Nanobody mutations at a helical site on an isoprenyl transferase

A lone histidine was the only aromatic residue at this site on the isoprenyl transferase of Prochlorococcus marinus subsp. pastoris. The rest of the site lay mostly along two helical stretches, where leucines and an isoleucine mixed with serines and lysines.

Target sequence: MRLNNLQLKNNLNLSNKLDKERIPEHIAIIMDGNGRWATKKGLPRSFGHNKGVSVLKEIIKASKNIDCKVLTVYAFSTENWIRPSNEVDFLINLFEKVLKKEISEIHQESIKIKFIGDLSPLPNSLKLLIKSSEALTNNNKKFTLNICVNYGGRQEIVKAAKEIAIKSSSGKIKPSDIDEQLFNSELLTKGSMDPELLIRTSGEKRISNFLLWQLAYSEIYVTDVLWPDFTESEFLKAIIDYQSRNRRFGGIESLSNESFEDSCYSSLSKND

Starting nanobody (VHH): EVQLVESGGGLVQAGGSLRLSCVASGIITDDSFLAWYRQPPGNERDWVATILRKTAVYADSVKGRFTVSRDNAKNTLYLQMNSLEPEDTATYYCWDVLLSIWGQGTLVTVSS

Predicted complex (target, then binder):
């Protein structure tokens, strides 16, 4: 997307309002509204999906420019597979076409790309492209882009539980070793901080099975803007809003789980 | 209609070396995204190495022993295989990632 002079000036003004020391290291996005956008304009749904790709490319650039380290995007949910087969085929073909076109530049920009979810129903050529792209970019350190494809948070949790059960029955771990840290080690986001900010476009105020474990402490920002209309300006506004919240609780106390008190137990006693 | 033809396979003793070639009928450039795979007898194809521009990456099982390279003037992808082990026995395939095209493969047999 090319910006006119007024948009560039507005983006610079918003960028100047950012506290550069409190940028979220990991931002997660539910990119909602592509179909609704196309319908509102009297266009086929494919036009919304194409525009949504262009927006993602701009937000990746914006994320890098502010020194965000990880961006996780919800590209395809398990729910998307129940759409008509011609729309699903279009989305898969668009995904393959875009990845083929962009992978060289992604690598040149030192972006590590990872695909998260159940890839088994994808065409074999796309699975090989994904595997090659992950291998190519694996040692890039500037920025990580996680693309959730056929992903469900409940399914991820079940898979982690199965892996832990296998390790326990083989004697590699004991049930008493199972804690949040061990559980985290079985998730697709292992080795990264959890998202500090979740952005959802299109006005829906729900999680839609996205990153159910990882979002436990995320600030949530919902905007009525549809994904094809989402801009760097809207992205910066979400981060500025995040910073206004985070200021009161500052990262100072985030180090201390050691002084956690069980006030819930006291409340239950009183209400009995 | 691009085609890929592998050559250089054969029988080699453990510890030995081979150099595989993959000749493309089309043009290979720095932007060609190329890979080597191998298929051990009775198994699925496994990734071996990938090259794009200045970056070469390797599967852990071959890291330090195998080197992928490209000669754009000859439209040829190479795989130099050193310190071969019997577990390296496979049919080796070259794969153009962007065109989604396989070669026909070349058999490498490593005897103990």
């Amino acid at each position: 997307m090319r910006l006119n002079n007024l948009q560039l000036k507005n983006n610079l003004n918003l960028s100047n309002k950012l506290d550069k020391e409190r940028i979220p290291e990991h931002i997660a996005i539910i990119m909602d509204g592509n179909g609704r956008w196309a319908t509102k304009k009297g266009l086929p749904r494919s036009f919304g999906h194409n525009k949504g790709v262009s927006v993602l490319k701009e937000i990746i650039k914006a994320s890098k420019n502010i020194d965000c380290k990880v961006l996780t995007v919800y590209a395809f949910s398990t729910e998307n597979w129940i759409r008509p087969s011609n729309e699903v085929d279009f989305l898969i073909n668009l995904f393959e076409k875009v990845l083929k076109k962009e992978i060289s530049e992604i690598h040149q920009e030192s972006i590590k790309i990872k695909f998260i979810g159940d890839l088994s129903p994808l065409p074999n050529s796309l699975k090989l492209l994904i595997k090659s792209s992950e291998a190519l970019t694996n040692n890039n350190k500037k920025f990580t882009l996680n693309i959730c494809v056929n992903y469900g948070g409940r399914q991820e949790i079940v898979k982690a539980a199965k892996e832990i059960a296998i390790k326990s029955s083989s004697g590699k771990i004991k049930p008493s070793d199972i804690d949040e840290q061990l559980f985290n080690s079985e998730l697709l986001t292992k080795g990264s901080m959890d998202p500090e900010l979740l952005i959802r476009t299109s006005g829906e105020k729900r999680i839609s099975n996205f990153l159910l474990w990882q979002l436990a402490y995320s600030e949530i920002y919902v905007t009525d803007v549809l994904w094809p209309d989402f801009t760097e300006s809207e992205f910066l506004k979400a981060i500025i809003d995040y910073q206004s919240r985070n200021r009161r609780f500052g990262g100072i106390e985030s180090l201390s789980n050691e002084s956690f008190e069980d006030s819930c137990y006291s409340s239950l006693s009183k209400n009995d | 209609e691009v085609q890929l033809v592998e050559s250089g396979g054969g029988l080699v003793q453990a510890g030995g070396s081979l150099r595989l070639s993959c000749v493309a009928s089309g043009i290979i450039t720095d932007d060609s995204f190329l890979a080597w795979y191998r298929q051990p007898p009775g198994n699925e194809r496994d990734w071996v190495a990938t090259i794009l521009r200045k970056t070469a990456v390797y599967a852990d099982s071959v890291k330090g022993r195998f080197t992928v390279s490209r000669d754009n003037a000859k439209n040829t992808l190479y795989l130099q295989m050193n310190s071969l082990e019997p577990e390296d026995t496979a049919t080796y395939y070259c794969w153009d990632v962007l065109l989604s095209i396989w070669g026909q493969g070349t058999l490498v047999t490593v005897s103990s």

All structures and outcomes described here were predicted by computer, and none was tested in the laboratory. Residues are numbered sequentially along each chain, without an antibody numbering scheme.

In the starting model, the binder's CDR1 residue Phe33 lay against target Ile103, Ser132 and Leu136. CDR2 reached the target's histidine, His107, while CDR3 met target Lys100, Leu128 and Leu129. The binder's framework also took part, with Tyr37 and Trp102 on target Leu128 and Trp47 on target Ala135. Each design was compared with the parent sequence, meaning the best one found up to that point.

1. Trp95Thr, in the binder's CDR3, was predicted to strengthen binding. The much smaller threonine still rested on target Leu128, as the tryptophan had. Binder Tyr37 gained a hydrogen bond to target Ser132 and binder Val97 reached Leu128, although binder Arg53 and Val57 loosened their contacts. Removing the bulky indole may have let its neighbours settle closer to the helix. This design became the parent sequence.

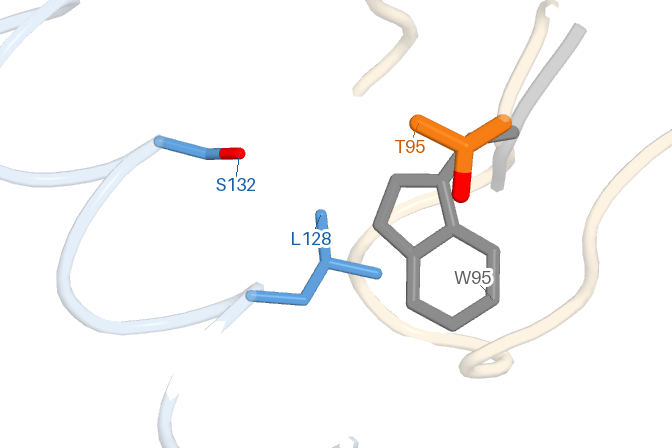
Trp95Thr is shown beside target Leu128 and Ser132, with the old side chain in gray, the new one in orange and target residues in blue. Dashes in these pictures mark polar contacts in a single prediction; the text counts only contacts that most of the models share.

2. Leu52His, in CDR2, ranked far lower than the parent sequence. The leucine had sat against target Ser104 and Leu136, whereas the histidine variant could not be placed reliably on the target. A polar imidazole is plausibly a poor partner for Leu136, but there were no trustworthy new contacts to confirm this. Leucine stayed.

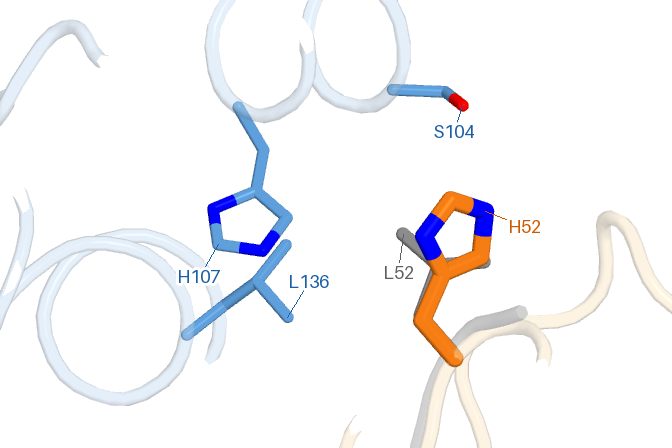
Leu52His is overlaid on the parent's pose, near target Ser104, His107 and Leu136.

3. Leu52Phe, at the same position, was predicted to be harmless but brought no gain. Phenylalanine met target Ser104 and Leu136 just as leucine had, while binder Thr95 slipped away from target Leu128. The position evidently had room for a ring, which suggested that polarity had been more of a problem for histidine than size. The parent sequence was kept.

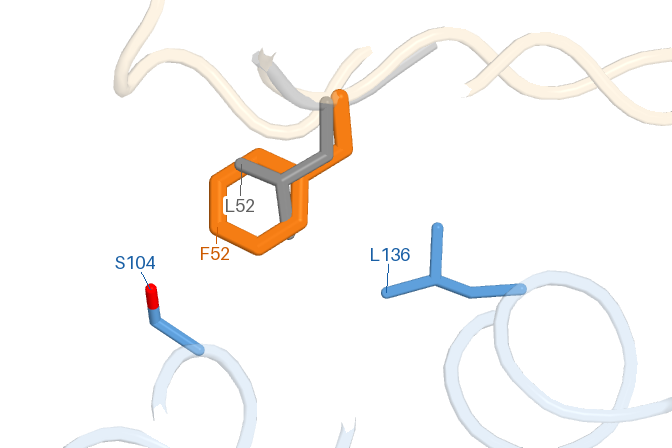
Leu52Phe is shown with target Ser104 and Leu136.

4. Leu98Tyr, in CDR3, came out about level with the parent sequence. Both residues lay along target Lys100 and formed a backbone hydrogen bond to it, and tyrosine also extended to target Ile103. Any benefit from the wider contact may have been offset by the cost of bringing a hydroxyl toward a nonpolar surface. The mutation was not adopted.

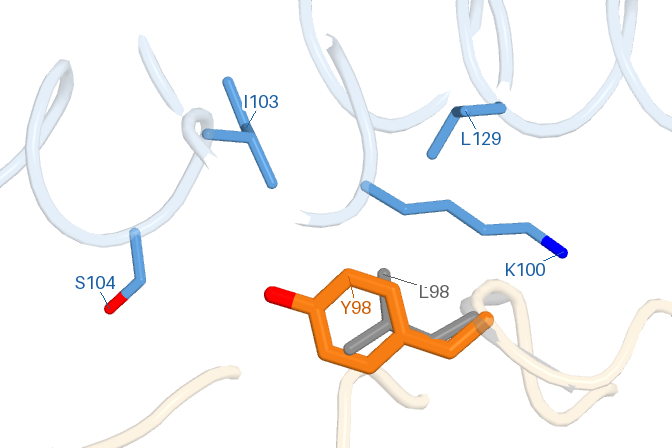
Leu98Tyr appears among target Lys100, Ile103, Ser104 and Leu129.

5. Phe33Trp in CDR1, together with Leu52Ile in CDR2, was predicted to weaken binding greatly. In the parent, binder Phe33 and Leu52 both leaned on target Leu136, but the double mutant had no dependable binding geometry. A larger ring and a shifted branch point may have spoiled that shared fit, though this design could not separate their effects. Neither was retained.

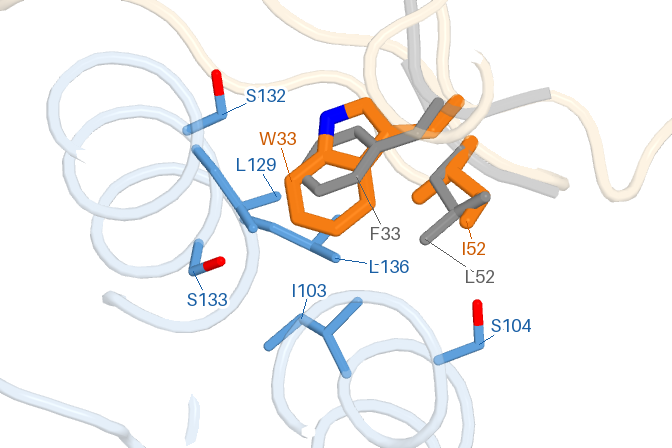
Phe33Trp and Leu52Ile are shown with target Ile103, Ser104, Leu129, Ser132, Ser133 and Leu136.

6. Arg53Lys and Thr55Asp, both in CDR2, came out ahead in the prediction. The arginine had only grazed target Ser104 and Gln108, whereas lysine rested against Gln108. Aspartate preserved threonine's hydrogen bond to target His107 but gave up target Leu136, which binder Val57 now touched. Binder Thr95 eased off target Leu128. A carboxylate is a good acceptor for a histidine NH and may have suited this spot, but the gain could be assigned only to the pair. Both mutations entered the parent sequence.

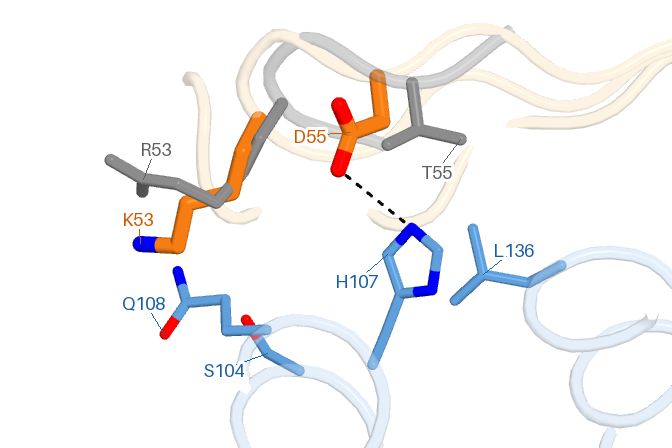
Arg53Lys and Thr55Asp are shown with target Ser104, His107, Gln108 and Leu136.

7. Phe33Trp, this time alone, ranked far lower. Tryptophan covered phenylalanine's target partners Ile103, Ser132 and Leu136 and added Leu129 and Ser133, but binder Leu52 lost its contact with target Ser104. The indole may have been too large, touching more of the target while displacing a neighbour. This mutation could have sufficed to explain design 5, leaving the effect of Leu52Ile unknown. Phenylalanine remained.

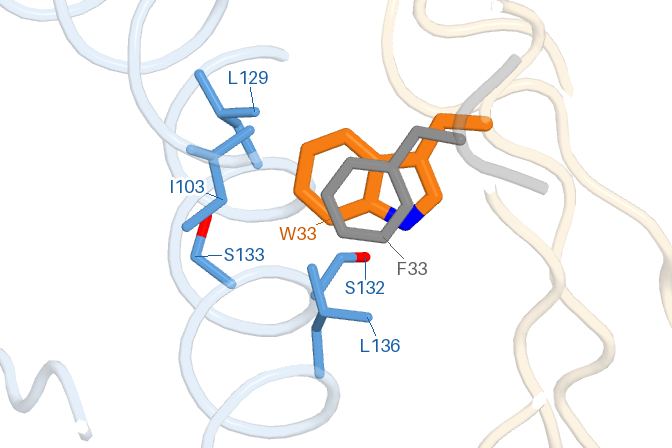
Phe33Trp appears against target Ile103, Leu129, Ser132, Ser133 and Leu136.

8. Leu98Phe, in CDR3, was predicted to be helpful. The ring preserved leucine's packing and backbone hydrogen bond with target Lys100 and also reached target Ile103 and Leu129. Binder Phe33 now met Leu129 as well, so the two phenylalanines shared a nonpolar patch spanning both helices. Tyrosine had neither reached Leu129 nor helped in an earlier parent, suggesting that this patch preferred a ring without a hydroxyl. The mutation was carried forward.

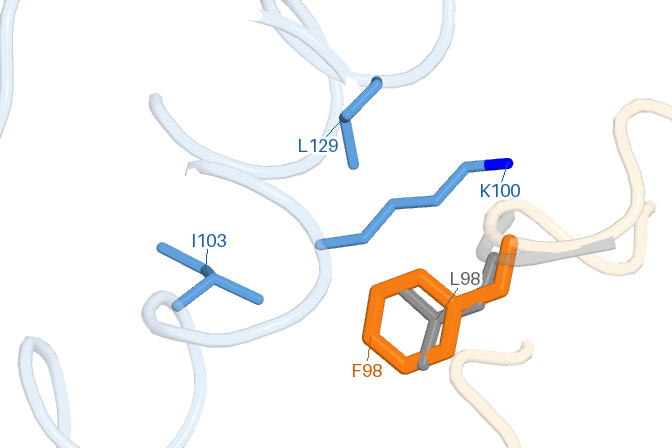
Leu98Phe is shown with target Lys100, Ile103 and Leu129.

9. Ser100Gln, further along the binder's CDR3, came out behind in the prediction. Serine had simply rested on target Ser125. Glutamine kept that contact and added hydrogen bonds to target Glu96 and the Ser125 backbone, while binder Phe33 lost target Leu129. Hydrogen bonds at an interface edge often merely replace bonds to water, so these may not have repaid the loss of nonpolar packing. Serine was kept.

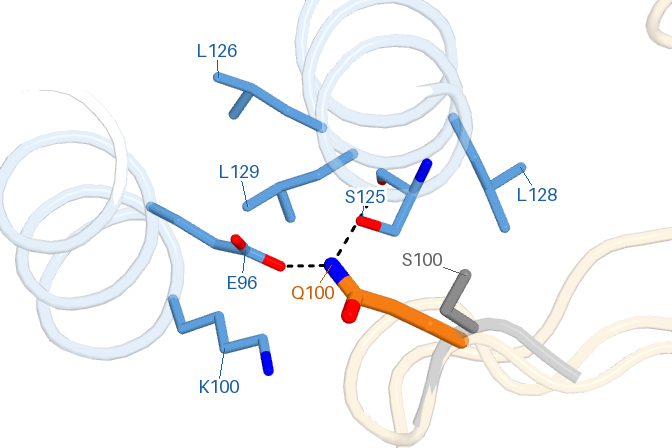
Ser100Gln is shown near target residues including Glu96, Ser125 and Leu129.

10. Phe33Leu, in CDR1, was predicted to be very harmful. Phenylalanine had been seated among target Ile103, Leu129, Ser132, Ser133 and Leu136, but leucine only brushed Leu129, Ser132 and Leu136. The backbone hydrogen bond from binder Arg45 to target Lys131 also disappeared. Leucine seemed too small where tryptophan had seemed too large, so hydrophobicity alone was apparently not enough. The parent sequence stood.

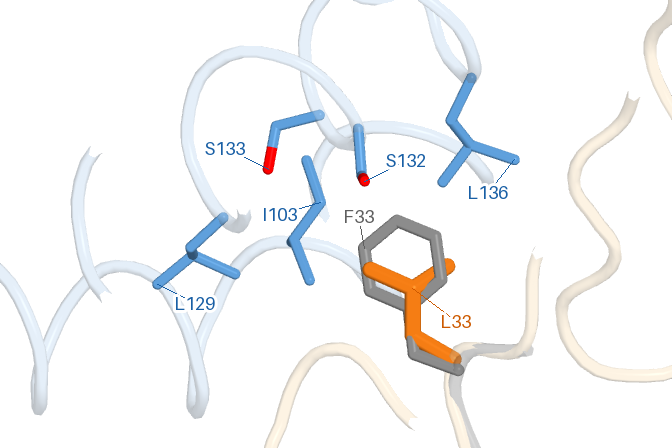
Phe33Leu appears with target Ile103, Leu129, Ser132, Ser133 and Leu136.

11. Phe33Tyr combined with Leu52Gly ranked far lower. No reliable complex emerged, so any explanation rested on the parent's contacts. Tyrosine would have brought a hydroxyl into the snug site around binder position 33, and glycine would have removed the side chain lying on target Ser104 and Leu136. Either or both could have been responsible, and both were discarded.

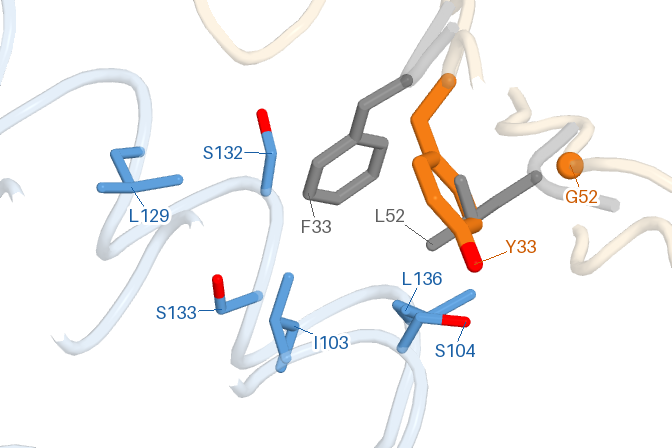
Phe33Tyr and Leu52Gly are overlaid on the parent's pose, near target residues including Ile103, Ser104 and Leu136.

12. Ser100Asp, in the binder's CDR3, was predicted to weaken binding sharply. Aspartate held on to serine's contact with target Ser125 and also touched target Leu128, so lost contacts did not explain the result. One possibility was the cost of stripping water from a charged group beside a leucine. Serine again stayed in place.

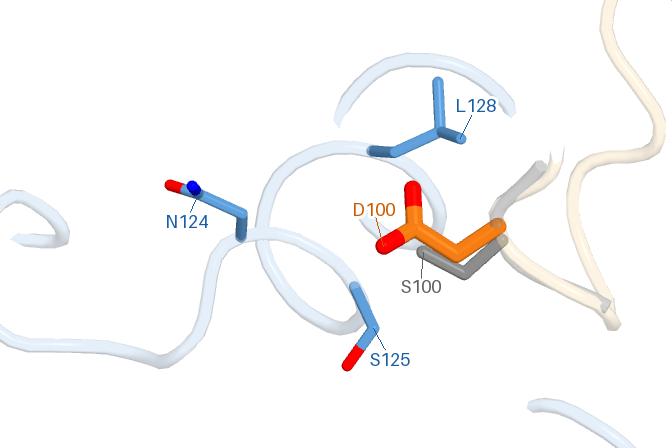
Ser100Asp is shown with target Asn124, Ser125 and Leu128.

13. With Thr95Ser, in CDR3, the design ranked lower. Threonine by now made only glancing contact with target Leu128, and serine did the same, so the interface offered no clear reason. Threonine's extra methyl group may have supported the shape of the loop without the bulk of the original tryptophan. Threonine was retained.

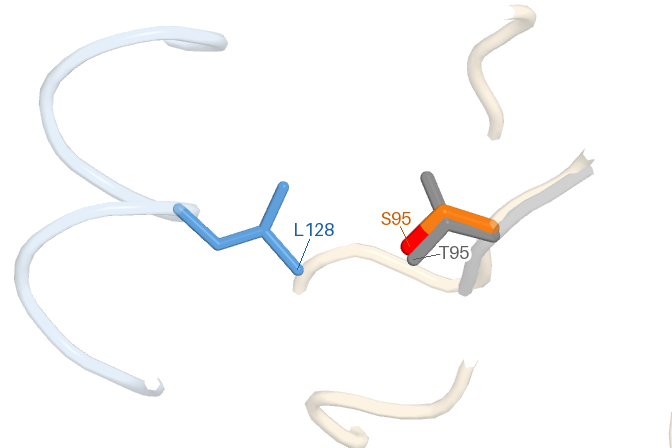
Thr95Ser appears next to target Leu128.

14. Lys53Glu, in CDR2, came out far behind in the prediction. In this parent the lysine only skimmed target Ser104 and Gln108, yet reversing its charge left the binder without a credible placement. Such light contacts did not account for so large an effect. A second negative charge close to binder Asp55 might have disturbed the loop. Lysine was kept.

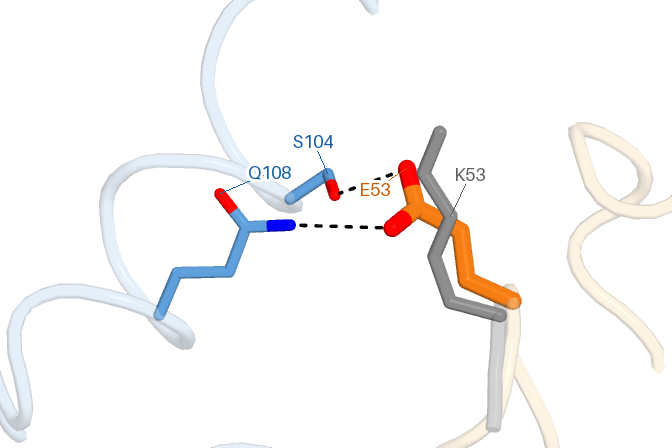
Lys53Glu is shown with target Ser104 and Gln108.

15. Phe98Leu and Ser100Asp, made together in CDR3, were predicted to be very harmful. Leucine kept the backbone hydrogen bond to target Lys100 but fell short of target Ile103 and Leu129, and binder Phe33 also lost Leu129. Aspartate lay on target Serine 125 as serine had. The result agreed with designs 8 and 12, in which each of these residues had separately been the poorer choice. The parent sequence was unchanged.

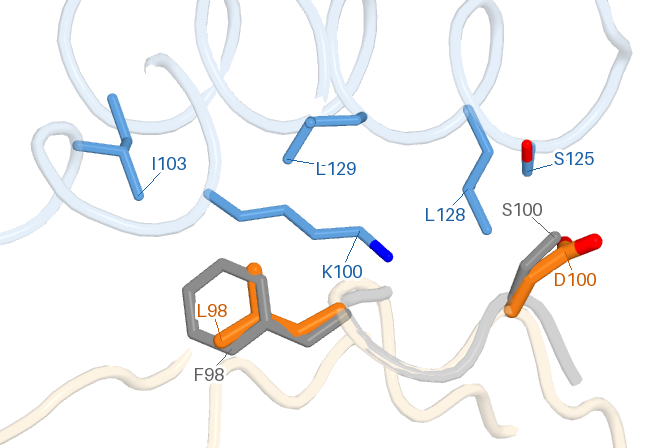
Phe98Leu and Ser100Asp are shown with target Lys100, Ile103, Ser125, Leu128 and Leu129.

16. Val97Thr, in CDR3, ranked far lower. Threonine has nearly the shape of valine, and it touched the same target residues, Leu128, Leu129 and Ser132, while adding a hydrogen bond to Ser132. Burying a hydroxyl in place of a methyl beside those leucines probably cost more than the bond returned. Valine remained.

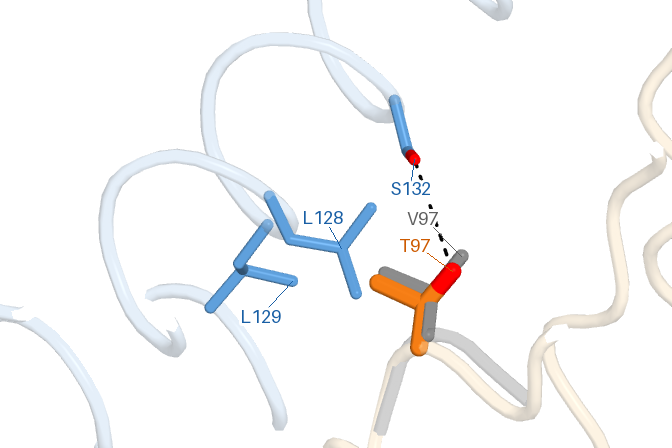
Val97Thr appears among target Leu128, Leu129 and Ser132.

17. Leu52Tyr in CDR2, paired with Phe98Leu in CDR3, was predicted to weaken binding greatly. The modelled complex was too uncertain for its contacts to be read. Leucine presumably gave up the ring's reach to target Ile103 and Leu129, and tyrosine may have put an unwelcome polar group near target Leu136, but their shares could not be separated. Neither mutation was adopted.

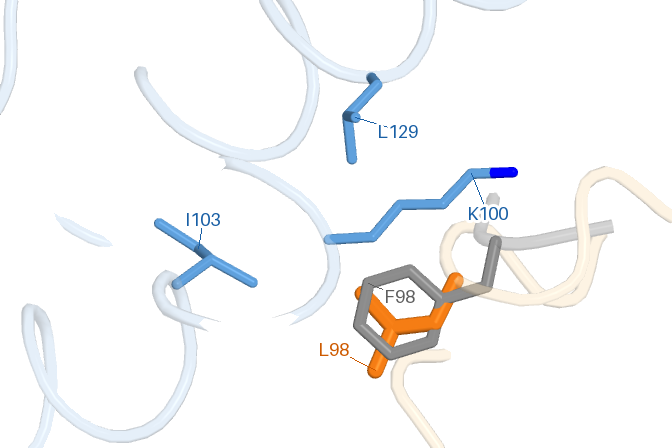
Phe98Leu is shown with target Lys100, Ile103 and Leu129.

The best sequence overall was design 8, which carried Arg53Lys, Thr55Asp, Trp95Thr and Leu98Phe. It ranked far higher than the starting nanobody, and its interface was predicted with confidence.

Final nanobody: EVQLVESGGGLVQAGGSLRLSCVASGIITDDSFLAWYRQPPGNERDWVATILKKDAVYADSVKGRFTVSRDNAKNTLYLQMNSLEPEDTATYYCTDVFLSIWGQGTLVTVSS

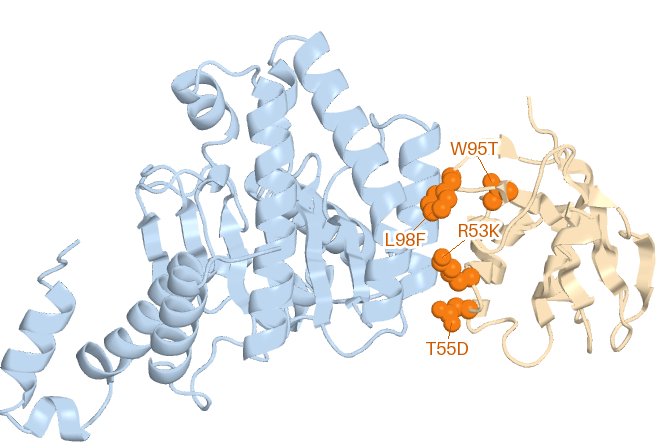
The whole final complex is shown with the target in pale blue, the binder in pale orange and the side chains that differ from the start as orange spheres.

Against this target, the predictions favored a closely fitted nonpolar centre over target Ile103, Leu128, Leu129 and Leu136. On the binder, that meant phenylalanine at 33 and 98, valine at 97, and leucine or phenylalanine at 52, supported by framework Tyr37, Trp47 and Trp102. Hydrogen bonds ran from binder Tyr37 to target Ser132, from binder Asp55 to target His107, and from the backbones of binder Arg45 and Phe98 to target Lys131 and Lys100, respectively. Around the centre, the favored binder residues were threonine at 95, a small neutral serine at 100, and Lys53 paired with Asp55.

The predictions disfavored a larger or smaller side chain at binder position 33, polar replacements at 52 or 97, tryptophan or serine at 95, glutamine at 100, and negative charge at 53 or 100. They favored side chains that matched the size and polarity of the nonpolar patch over those that merely added contacts or hydrogen bonds.